Interviewer: The target is a bacterial YopX domain-containing protein: MNTIQYIKDWISNKESFSFFLPDGPQGRPFDKQYLIDGVIENQNGVTIKMSGGIEFEFEGEVQYRDEFCNLIVNGFSVLRYKVNGVVNSEYLEGEFCLNGF

The starting nanobody, numbered sequentially along its chain, is: EVQLVESGGGVVQPGGSLRLSCAASGSISENAFMAWYRQAPGKQRELVALIFENRPLGSADSVKGRFTISRVNAKDTVYLQMNSLRPEDTALYYCYMFRMEGGRFKSYWGQGTLVTVSS

Folding the sequences together gives this model.
Amino acid sequence: MNTIQYIKDWISNKESFSFFLPDGPQGRPFDKQYLIDGVIENQNGVTIKMSGGIEFEFEGEVQYRDEFCNLIVNGFSVLRYKVNGVVNSEYLEGEFCLNGF
Amino acid sequence: EVQLVESGGGVVQPGGSLRLSCAASGSISENAFMAWYRQAPGKQRELVALIFENRPLGSADSVKGRFTISRVNAKDTVYLQMNSLRPEDTALYYCYMFRMEGGRFKSYWGQGTLVTVSS
């Protein structure tokens, strides 16, 4: 199973999500849960679309680590955290995490 | 190295209450996500509730309104207050800690405390 298909399957088994950016707890408030509207594969990587206008654009060949409620994504060359179409922050290395219920 | 120790499990009748505690060895008060998970017989382990510092972040729909996660500022202890317990809440309940260490996310699990809801 390829990485993108694994990520899609992991998400499909959950109902609500939160996330952690590579700079850890300081990257976002942790007081809200979101839905994931889709996972879009493109030529340069993958985009995870969340509710609330939130998107995570990954460039490069991502890898994953599945730790039950946490799906950790790394190996990307760029991660863009977007809110309502505007890039809020960019990360050139580190780990991203989805938490799912 | 962090060690997590759960306590407070036991046998209770439907509609009853229990309070689970998770004590951590060492200082974990900042930059750590704490959670309770449970695993019922024959089921996959599932997230019950999540807290960051003193701020609850969410709970599973199956326990909303009945379970409350909390953390005491002066102690490295996380609690799960479980009210209106049902037979389907019977499970081994695990304490979980998740934090960034040296640029990587790291997970720590307790040994679990058994909760049995039965008449």

Where does it sit?

Designer: On strands carrying the target's Phe20, Asn70, Ile72 and Cys97, and on the surrounding loops. CDR3 covers those residues, with CDR1, CDR2 and the framework alongside. Every structure and effect on binding here is a computed prediction, not a measurement.

Interviewer: Take Phe33Leu + Phe52Ile + Tyr96Pro + Arg104Pro. Binder Phe33 and Phe52 touch target Phe30, while Tyr96 hydrogen-bonds to target Asn70 and Arg104 forms a salt bridge with target Glu95.

Designer: Predicted affinity is about the same. Both polar links go, but the pose shifts and binder Met100 reaches target Phe20 and Glu95, perhaps compensating.

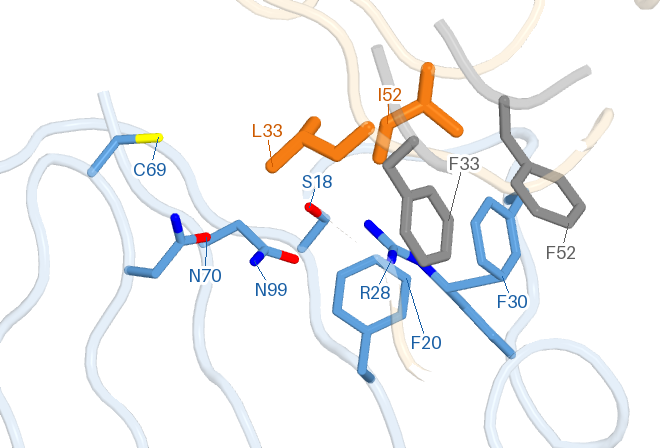
Phe33Leu + Phe52Ile near target Phe20, Phe30 and Asn99, with old side chains gray, new ones orange and target residues blue. These views use one predicted model apiece and draw its polar contacts as dashes; only those that persist from model to model count as bonds in the text.

Interviewer: And Phe33Tyr + Leu57Ile, in CDR1 and CDR2? Both original residues rest on target Phe30.

Designer: Binding is predicted to hold steady. The packing survives, and the new hydroxyl bonds to target Asn99 without evident benefit.

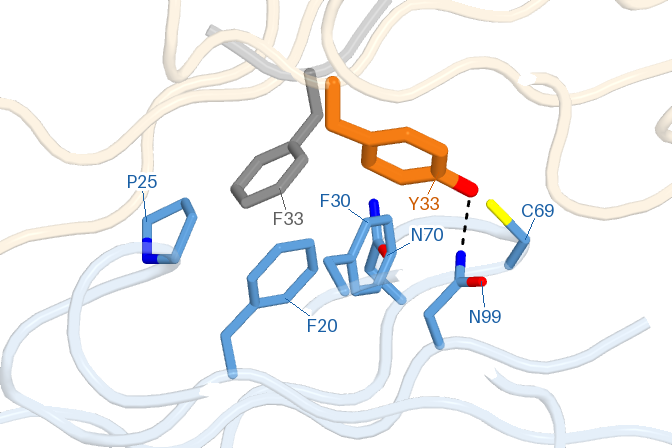
Phe33Tyr near target Phe20, Phe30 and Asn99.

Interviewer: What about Leu57Ile + Ser107Leu? That CDR3 serine hydrogen-bonds to target Glu67.

Designer: This is predicted to weaken binding. Leu107 lies against target Glu67, Asn70 and Ile72 but cannot make the serine's bond. Since the previous design tolerated Ile57, I suspect greasy bulk suits this polar spot poorly.

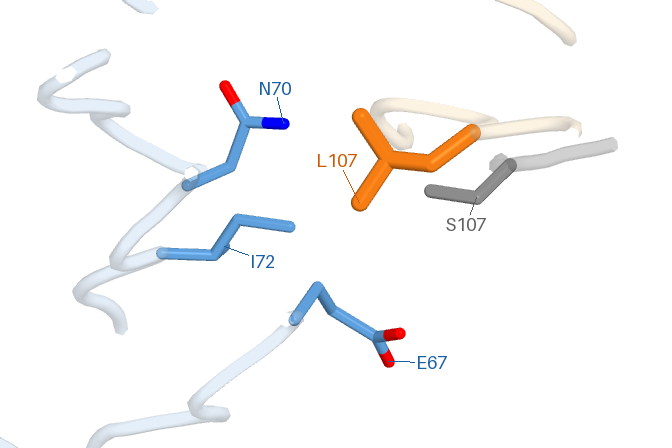
Ser107Leu near target Glu67, Asn70 and Ile72.

Interviewer: Glu101Val changes a CDR3 residue with no lasting target contact. What happens?

Designer: No real change in affinity is expected. Valine makes no lasting contact either.

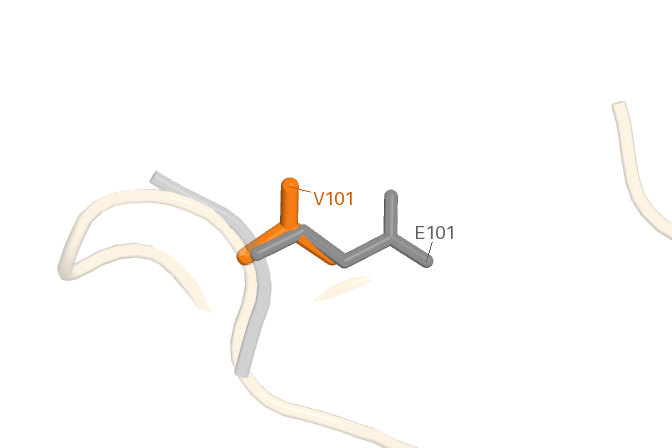
Glu101Val, with no target residue close enough to draw.

Interviewer: Consider Tyr96Ser + Phe105Asp. Tyr96 bonds to target Asn70, and CDR3's Phe105 nestles among target Phe20, Ile72, Glu95, Phe96 and Cys97.

Designer: Predicted affinity is far lower, and no reliable pose emerges. Putting a carboxylate into a largely hydrophobic site beside a glutamate is probably costly, though Ser96 may contribute.

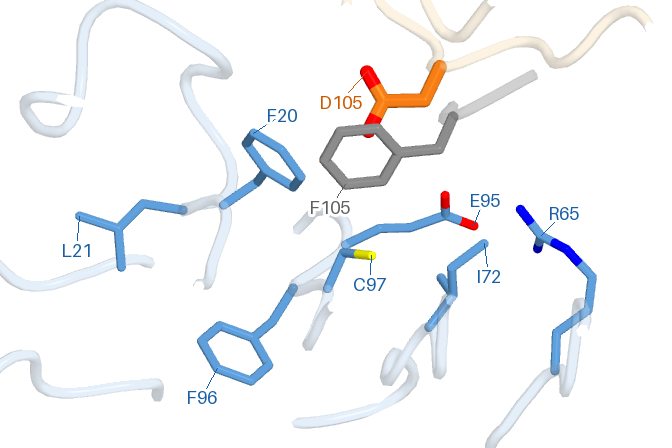
Phe105Asp laid onto the earlier pose, near target Phe20, Ile72 and Glu95.

Interviewer: And Phe33Ser + Leu57Val + Phe98Tyr + Phe105Tyr? The originals cover target Phe20 and Phe30, with CDR3's Phe98 also touching target Asn70, Ile72 and Cys97.

Designer: The set is computed to be strongly unfavorable, leaving the binder's placement uncertain. Shrinking peripheral side chains while adding hydroxyls to the core may disrupt packing, but I can't separate the causes.

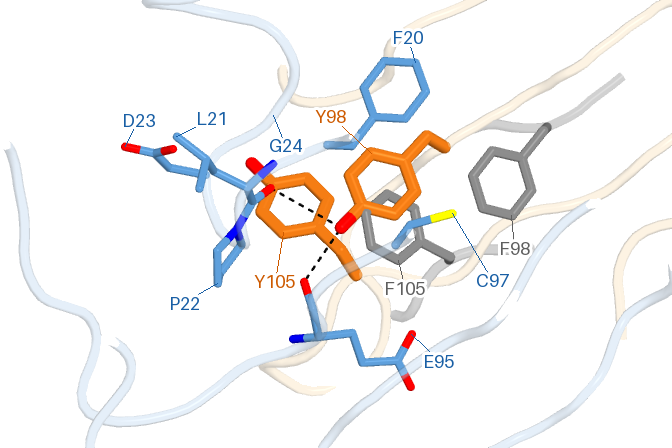
Phe98Tyr + Phe105Tyr near target Phe20, Glu95 and Cys97.

Interviewer: Leu50Met + Phe52Tyr + Leu57Met + Gly58Leu is all CDR2. Leu50 and Gly58 graze target Phe101, and the others touch target Phe30.

Designer: Predicted affinity hardly moves. Tyr52 and Met57 keep the Phe30 contact, and Leu58 meets target Gln33 and Phe101. The contacts don't explain why that brings no gain.

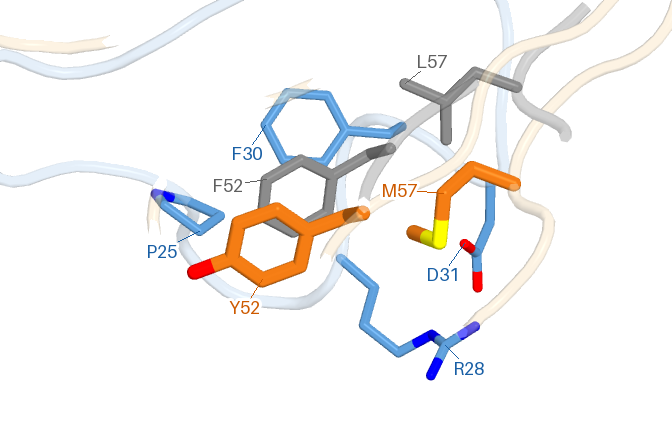
Phe52Tyr + Leu57Met near target Pro25, Phe30 and Asp31.

Interviewer: What about Gly58His alone, where glycine only brushes target Phe101?

Designer: It is expected to enhance affinity, and this becomes the best design so far. Histidine settles against that ring, and binder Phe52 gains target Phe20. A flat side chain plausibly suits the aromatic surface.

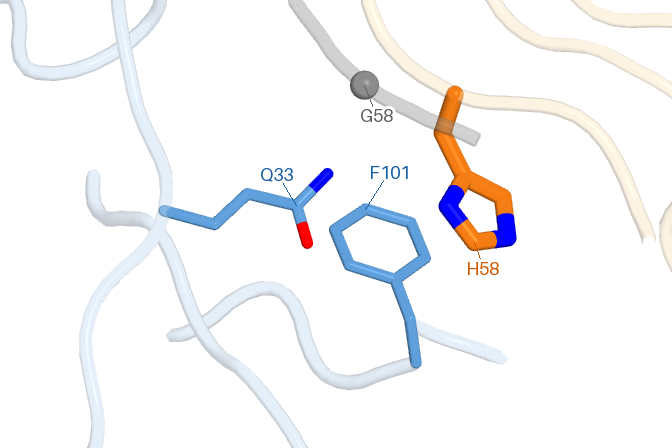
Gly58His near target Gln33 and Phe101.

Interviewer: On that background, Leu57Arg + Arg104Gln? Leu57 now has a backbone hydrogen bond to target Gln33. Arg104 pairs with target Glu95 but lies near target Arg65.

Designer: The pair is computed to be neutral. Arg57 bonds to target Phe30's backbone, and Gln104 still touches Glu95. Losing attraction and repulsion together may balance out.

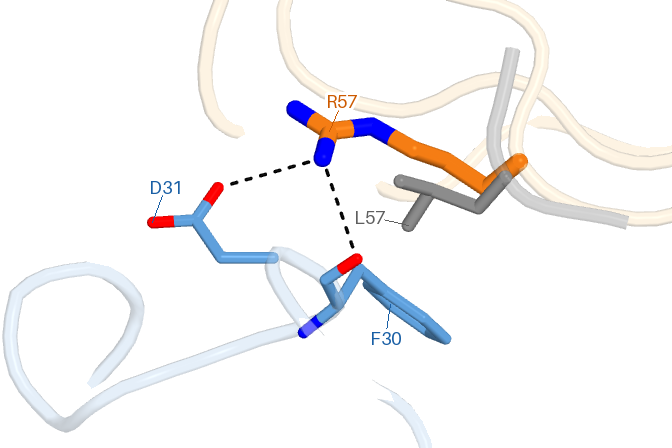
Leu57Arg near target Phe30 and Asp31.

Interviewer: Take Phe33Gln + Phe52Asn + Asn54Asp + Met100Arg. Phe33 touches target Phe20 and Asn70, and Phe52 target Phe20 and Phe30. Asn54 has no stable contact, and Met100 skims target Pro22 and Glu95.

Designer: Predicted affinity is higher, so all four join His58 in the best design so far. Gln33 hydrogen-bonds to target Asn70, and Arg100 to target Asp23's backbone. Asn52 keeps Phe30, while Asp54 stays free. The new polar bonds may help, but no substitution is isolated.

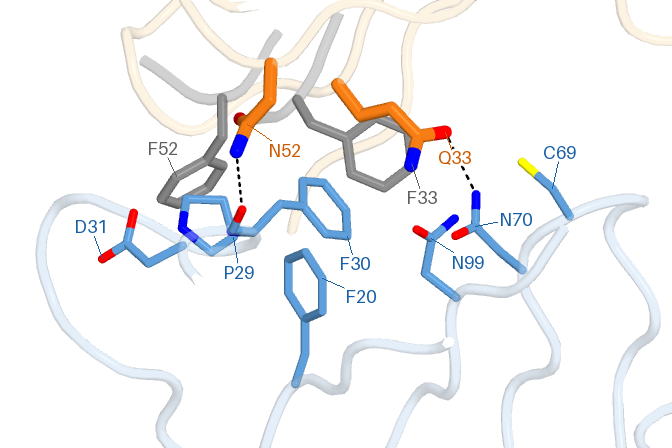
Phe33Gln + Phe52Asn near target Phe20, Phe30 and Asn70.

Interviewer: And Asn52Leu + Tyr96Arg + Phe98Tyr + Phe105Met? Asn52 touches target Phe30, Tyr96 bonds to target Asn70, and both phenylalanines contact target Ile72 and Cys97.

Designer: These are expected to reduce affinity sharply. Arg96 and Tyr98 bond to target Glu67, but binder Ser107 loses that partner, and neither Tyr98 nor Met105 reaches Cys97. Poorer core packing is a likely cause. Tyr98 appears in both this and an earlier large predicted loss, though never alone.

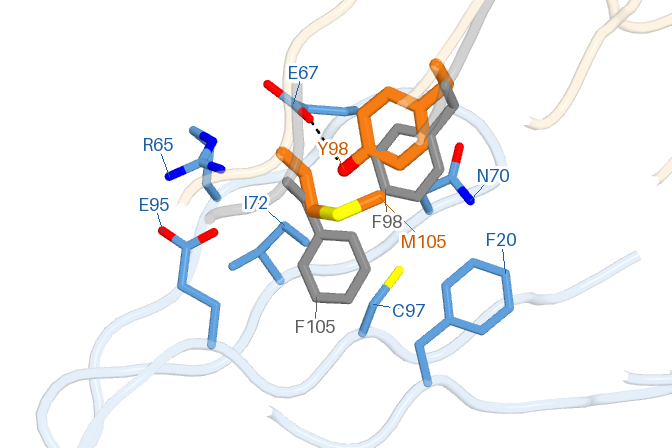
Phe98Tyr + Phe105Met near target Glu67, Ile72 and Cys97.

Interviewer: What of Glu30Asp + Phe98Met? CDR1's Glu30 grazes target Gly27, while Phe98 sits on target Asn70, Ile72 and Cys97.

Designer: The pair is predicted to strengthen binding and carries forward into the best design so far. Met98 trades Ile72 for target Phe20, which binder Gln33 now touches too. Asp30 makes no lasting contact, so flexible methionine fitting the core is the likelier, though unproven, explanation.

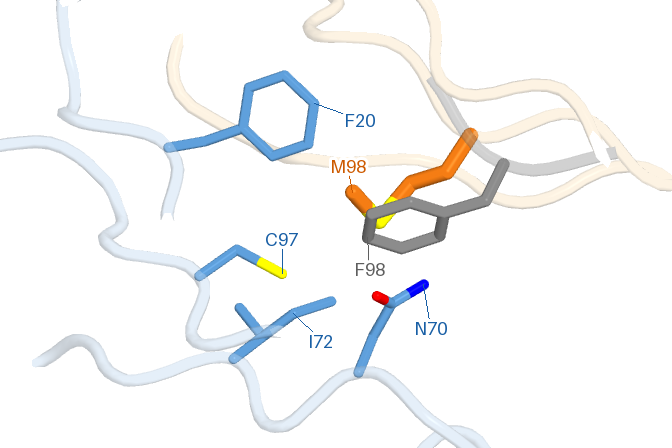
Phe98Met near target Phe20, Asn70, Ile72 and Cys97.

Interviewer: Glu53Gly + Gly102Arg? CDR2's Glu53 skims target Pro25, and CDR3's Gly102 has no steady partner.

Designer: Expected affinity stays level. Gly53 only brushes target Phe30 and Arg102 finds no partner, so both seem peripheral.

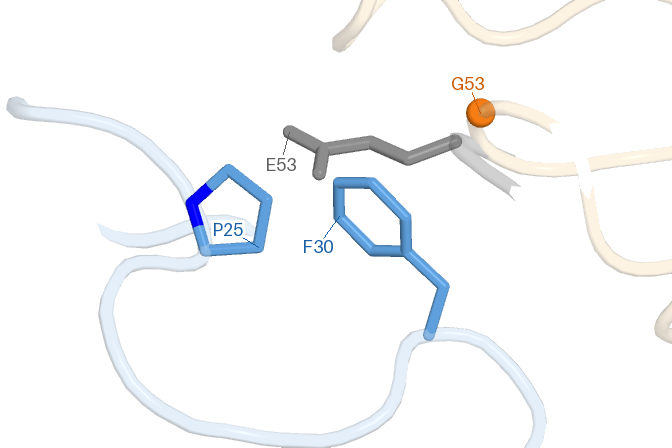
Glu53Gly near target Pro25 and Phe30.

Interviewer: And Glu101Val on this background, where the glutamate still lacks a partner?

Designer: Again it is computed to be neutral. Valine stays clear of the target, suggesting this charge matters little.

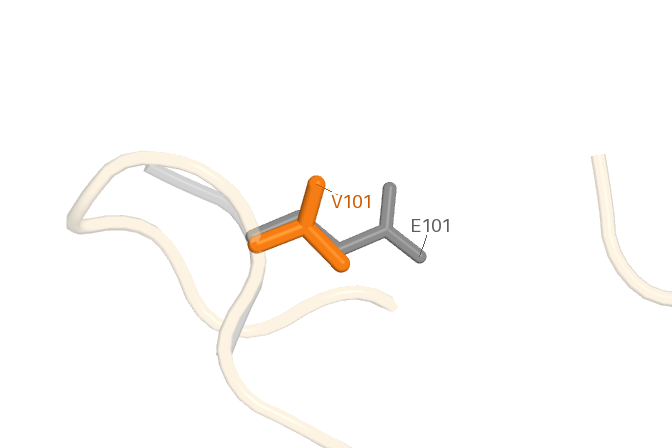
Glu101Val, with no target residue within drawing range.

Interviewer: Ala32Pro changes a CDR1 residue without stable target contact. Does it matter?

Designer: Predicted binding is essentially unchanged. Proline also stays off the target, and the loop apparently accepts its rigidity.

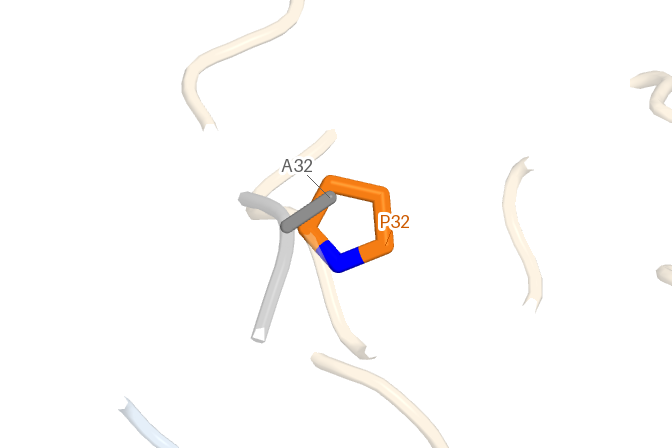
Ala32Pro, with no target residue near enough to show.

Interviewer: Consider Asn52Tyr + Leu57Thr + Met98Leu + Arg100Asn. Asn52 and Met98 touch target Phe20, Leu57 spans target Ser18, Gln33 and Phe101, and Arg100 now bonds to target Pro22's backbone.

Designer: Predicted affinity is similar. Leu98 keeps only target Asn70, but Tyr52 and Thr57 reach target Phe30, and Asn100 preserves the bond to Pro22. Gains may offset losses.

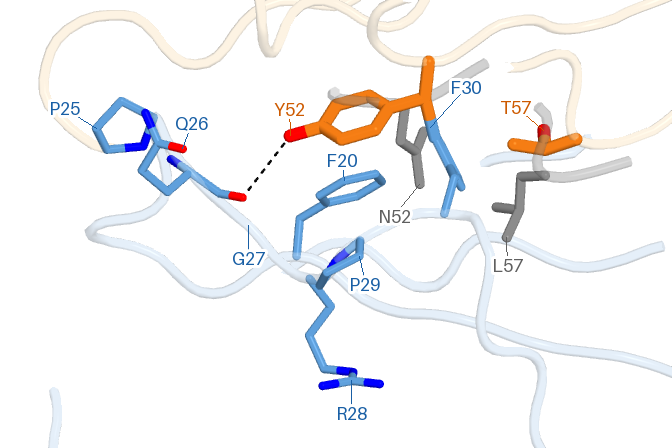
Asn52Tyr + Leu57Thr near target Phe20, Pro25 and Phe30.

Interviewer: And Tyr96Asn + Gly103Leu + Phe105Tyr + Ser107Ala? Tyr96 and Ser107 bond to target Asn70 and Glu67, Gly103 grazes target Gly94, and Phe105 fills its hydrophobic site.

Designer: Little net effect on binding is predicted. Both hydrogen bonds vanish, but Leu103 meets target Glu93 and Gly94. Tyr105 keeps most of the ring's packing and bonds to target Leu21's backbone. So tyrosine can fit here, and those lost bonds appear replaceable.

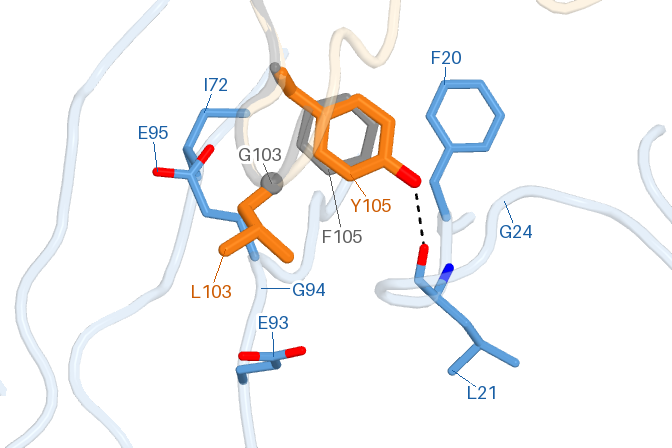
Gly103Leu + Phe105Tyr near target Phe20, Leu21 and Gly94.

Interviewer: What about Phe105Ile alone? Besides its packing, Phe105 makes backbone hydrogen bonds with target Arg65 and Glu95.

Designer: Predicted affinity is lower. The backbone bonds remain, but isoleucine loses target Phe20, Phe96 and Cys97. The site seems to need a ring's reach as well as hydrophobicity.

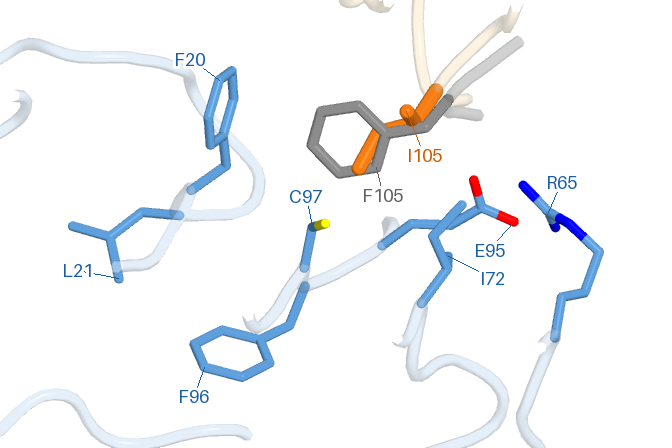
Phe105Ile near target Phe20, Ile72, Phe96 and Cys97.

Interviewer: Which design comes out best overall?

Designer: The one carrying Glu30Asp + Phe33Gln + Phe52Asn + Asn54Asp + Gly58His + Phe98Met + Met100Arg. Its predicted affinity is far higher than the start's, with moderate confidence in the modelled interface. Its sequence is: EVQLVESGGGVVQPGGSLRLSCAASGSISDNAQMAWYRQAPGKQRELVALINEDRPLHSADSVKGRFTISRVNAKDTVYLQMNSLRPEDTALYYCYMMRREGGRFKSYWGQGTLVTVSS

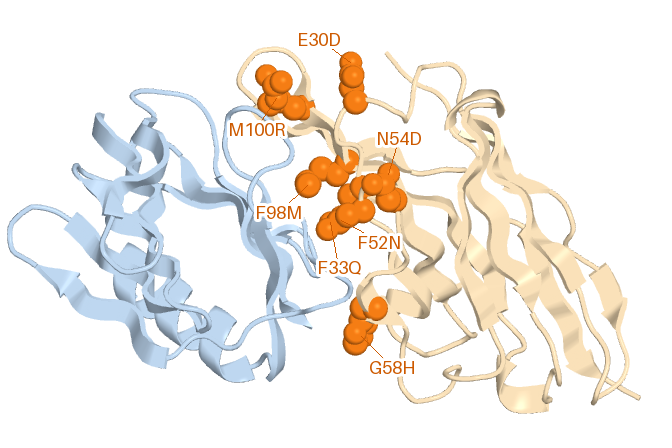
The final complex, with the target pale blue, the binder pale orange and side chains that differ from the start as orange spheres.

Interviewer: What does this target want from a binder?

Designer: The predictions favor an aromatic ring at binder position 105, against target Phe20, Ile72 and Cys97, with a nonpolar neighbor such as Met98. They also favor His58 against target Phe101. Around that core, the best design uses Gln33 and Tyr96 to hydrogen-bond to target Asn70, Arg100 to reach the backbone at target Pro22, and small Ser107 beside target Glu67, though no polar bond is shown to be essential alone. Binder positions 32, 53, 101 and 102 look permissive.

They argue against losing the ring at 105 and, less certainly because these came with other substitutions, against a charge there, tyrosine at 98 or leucine at 107.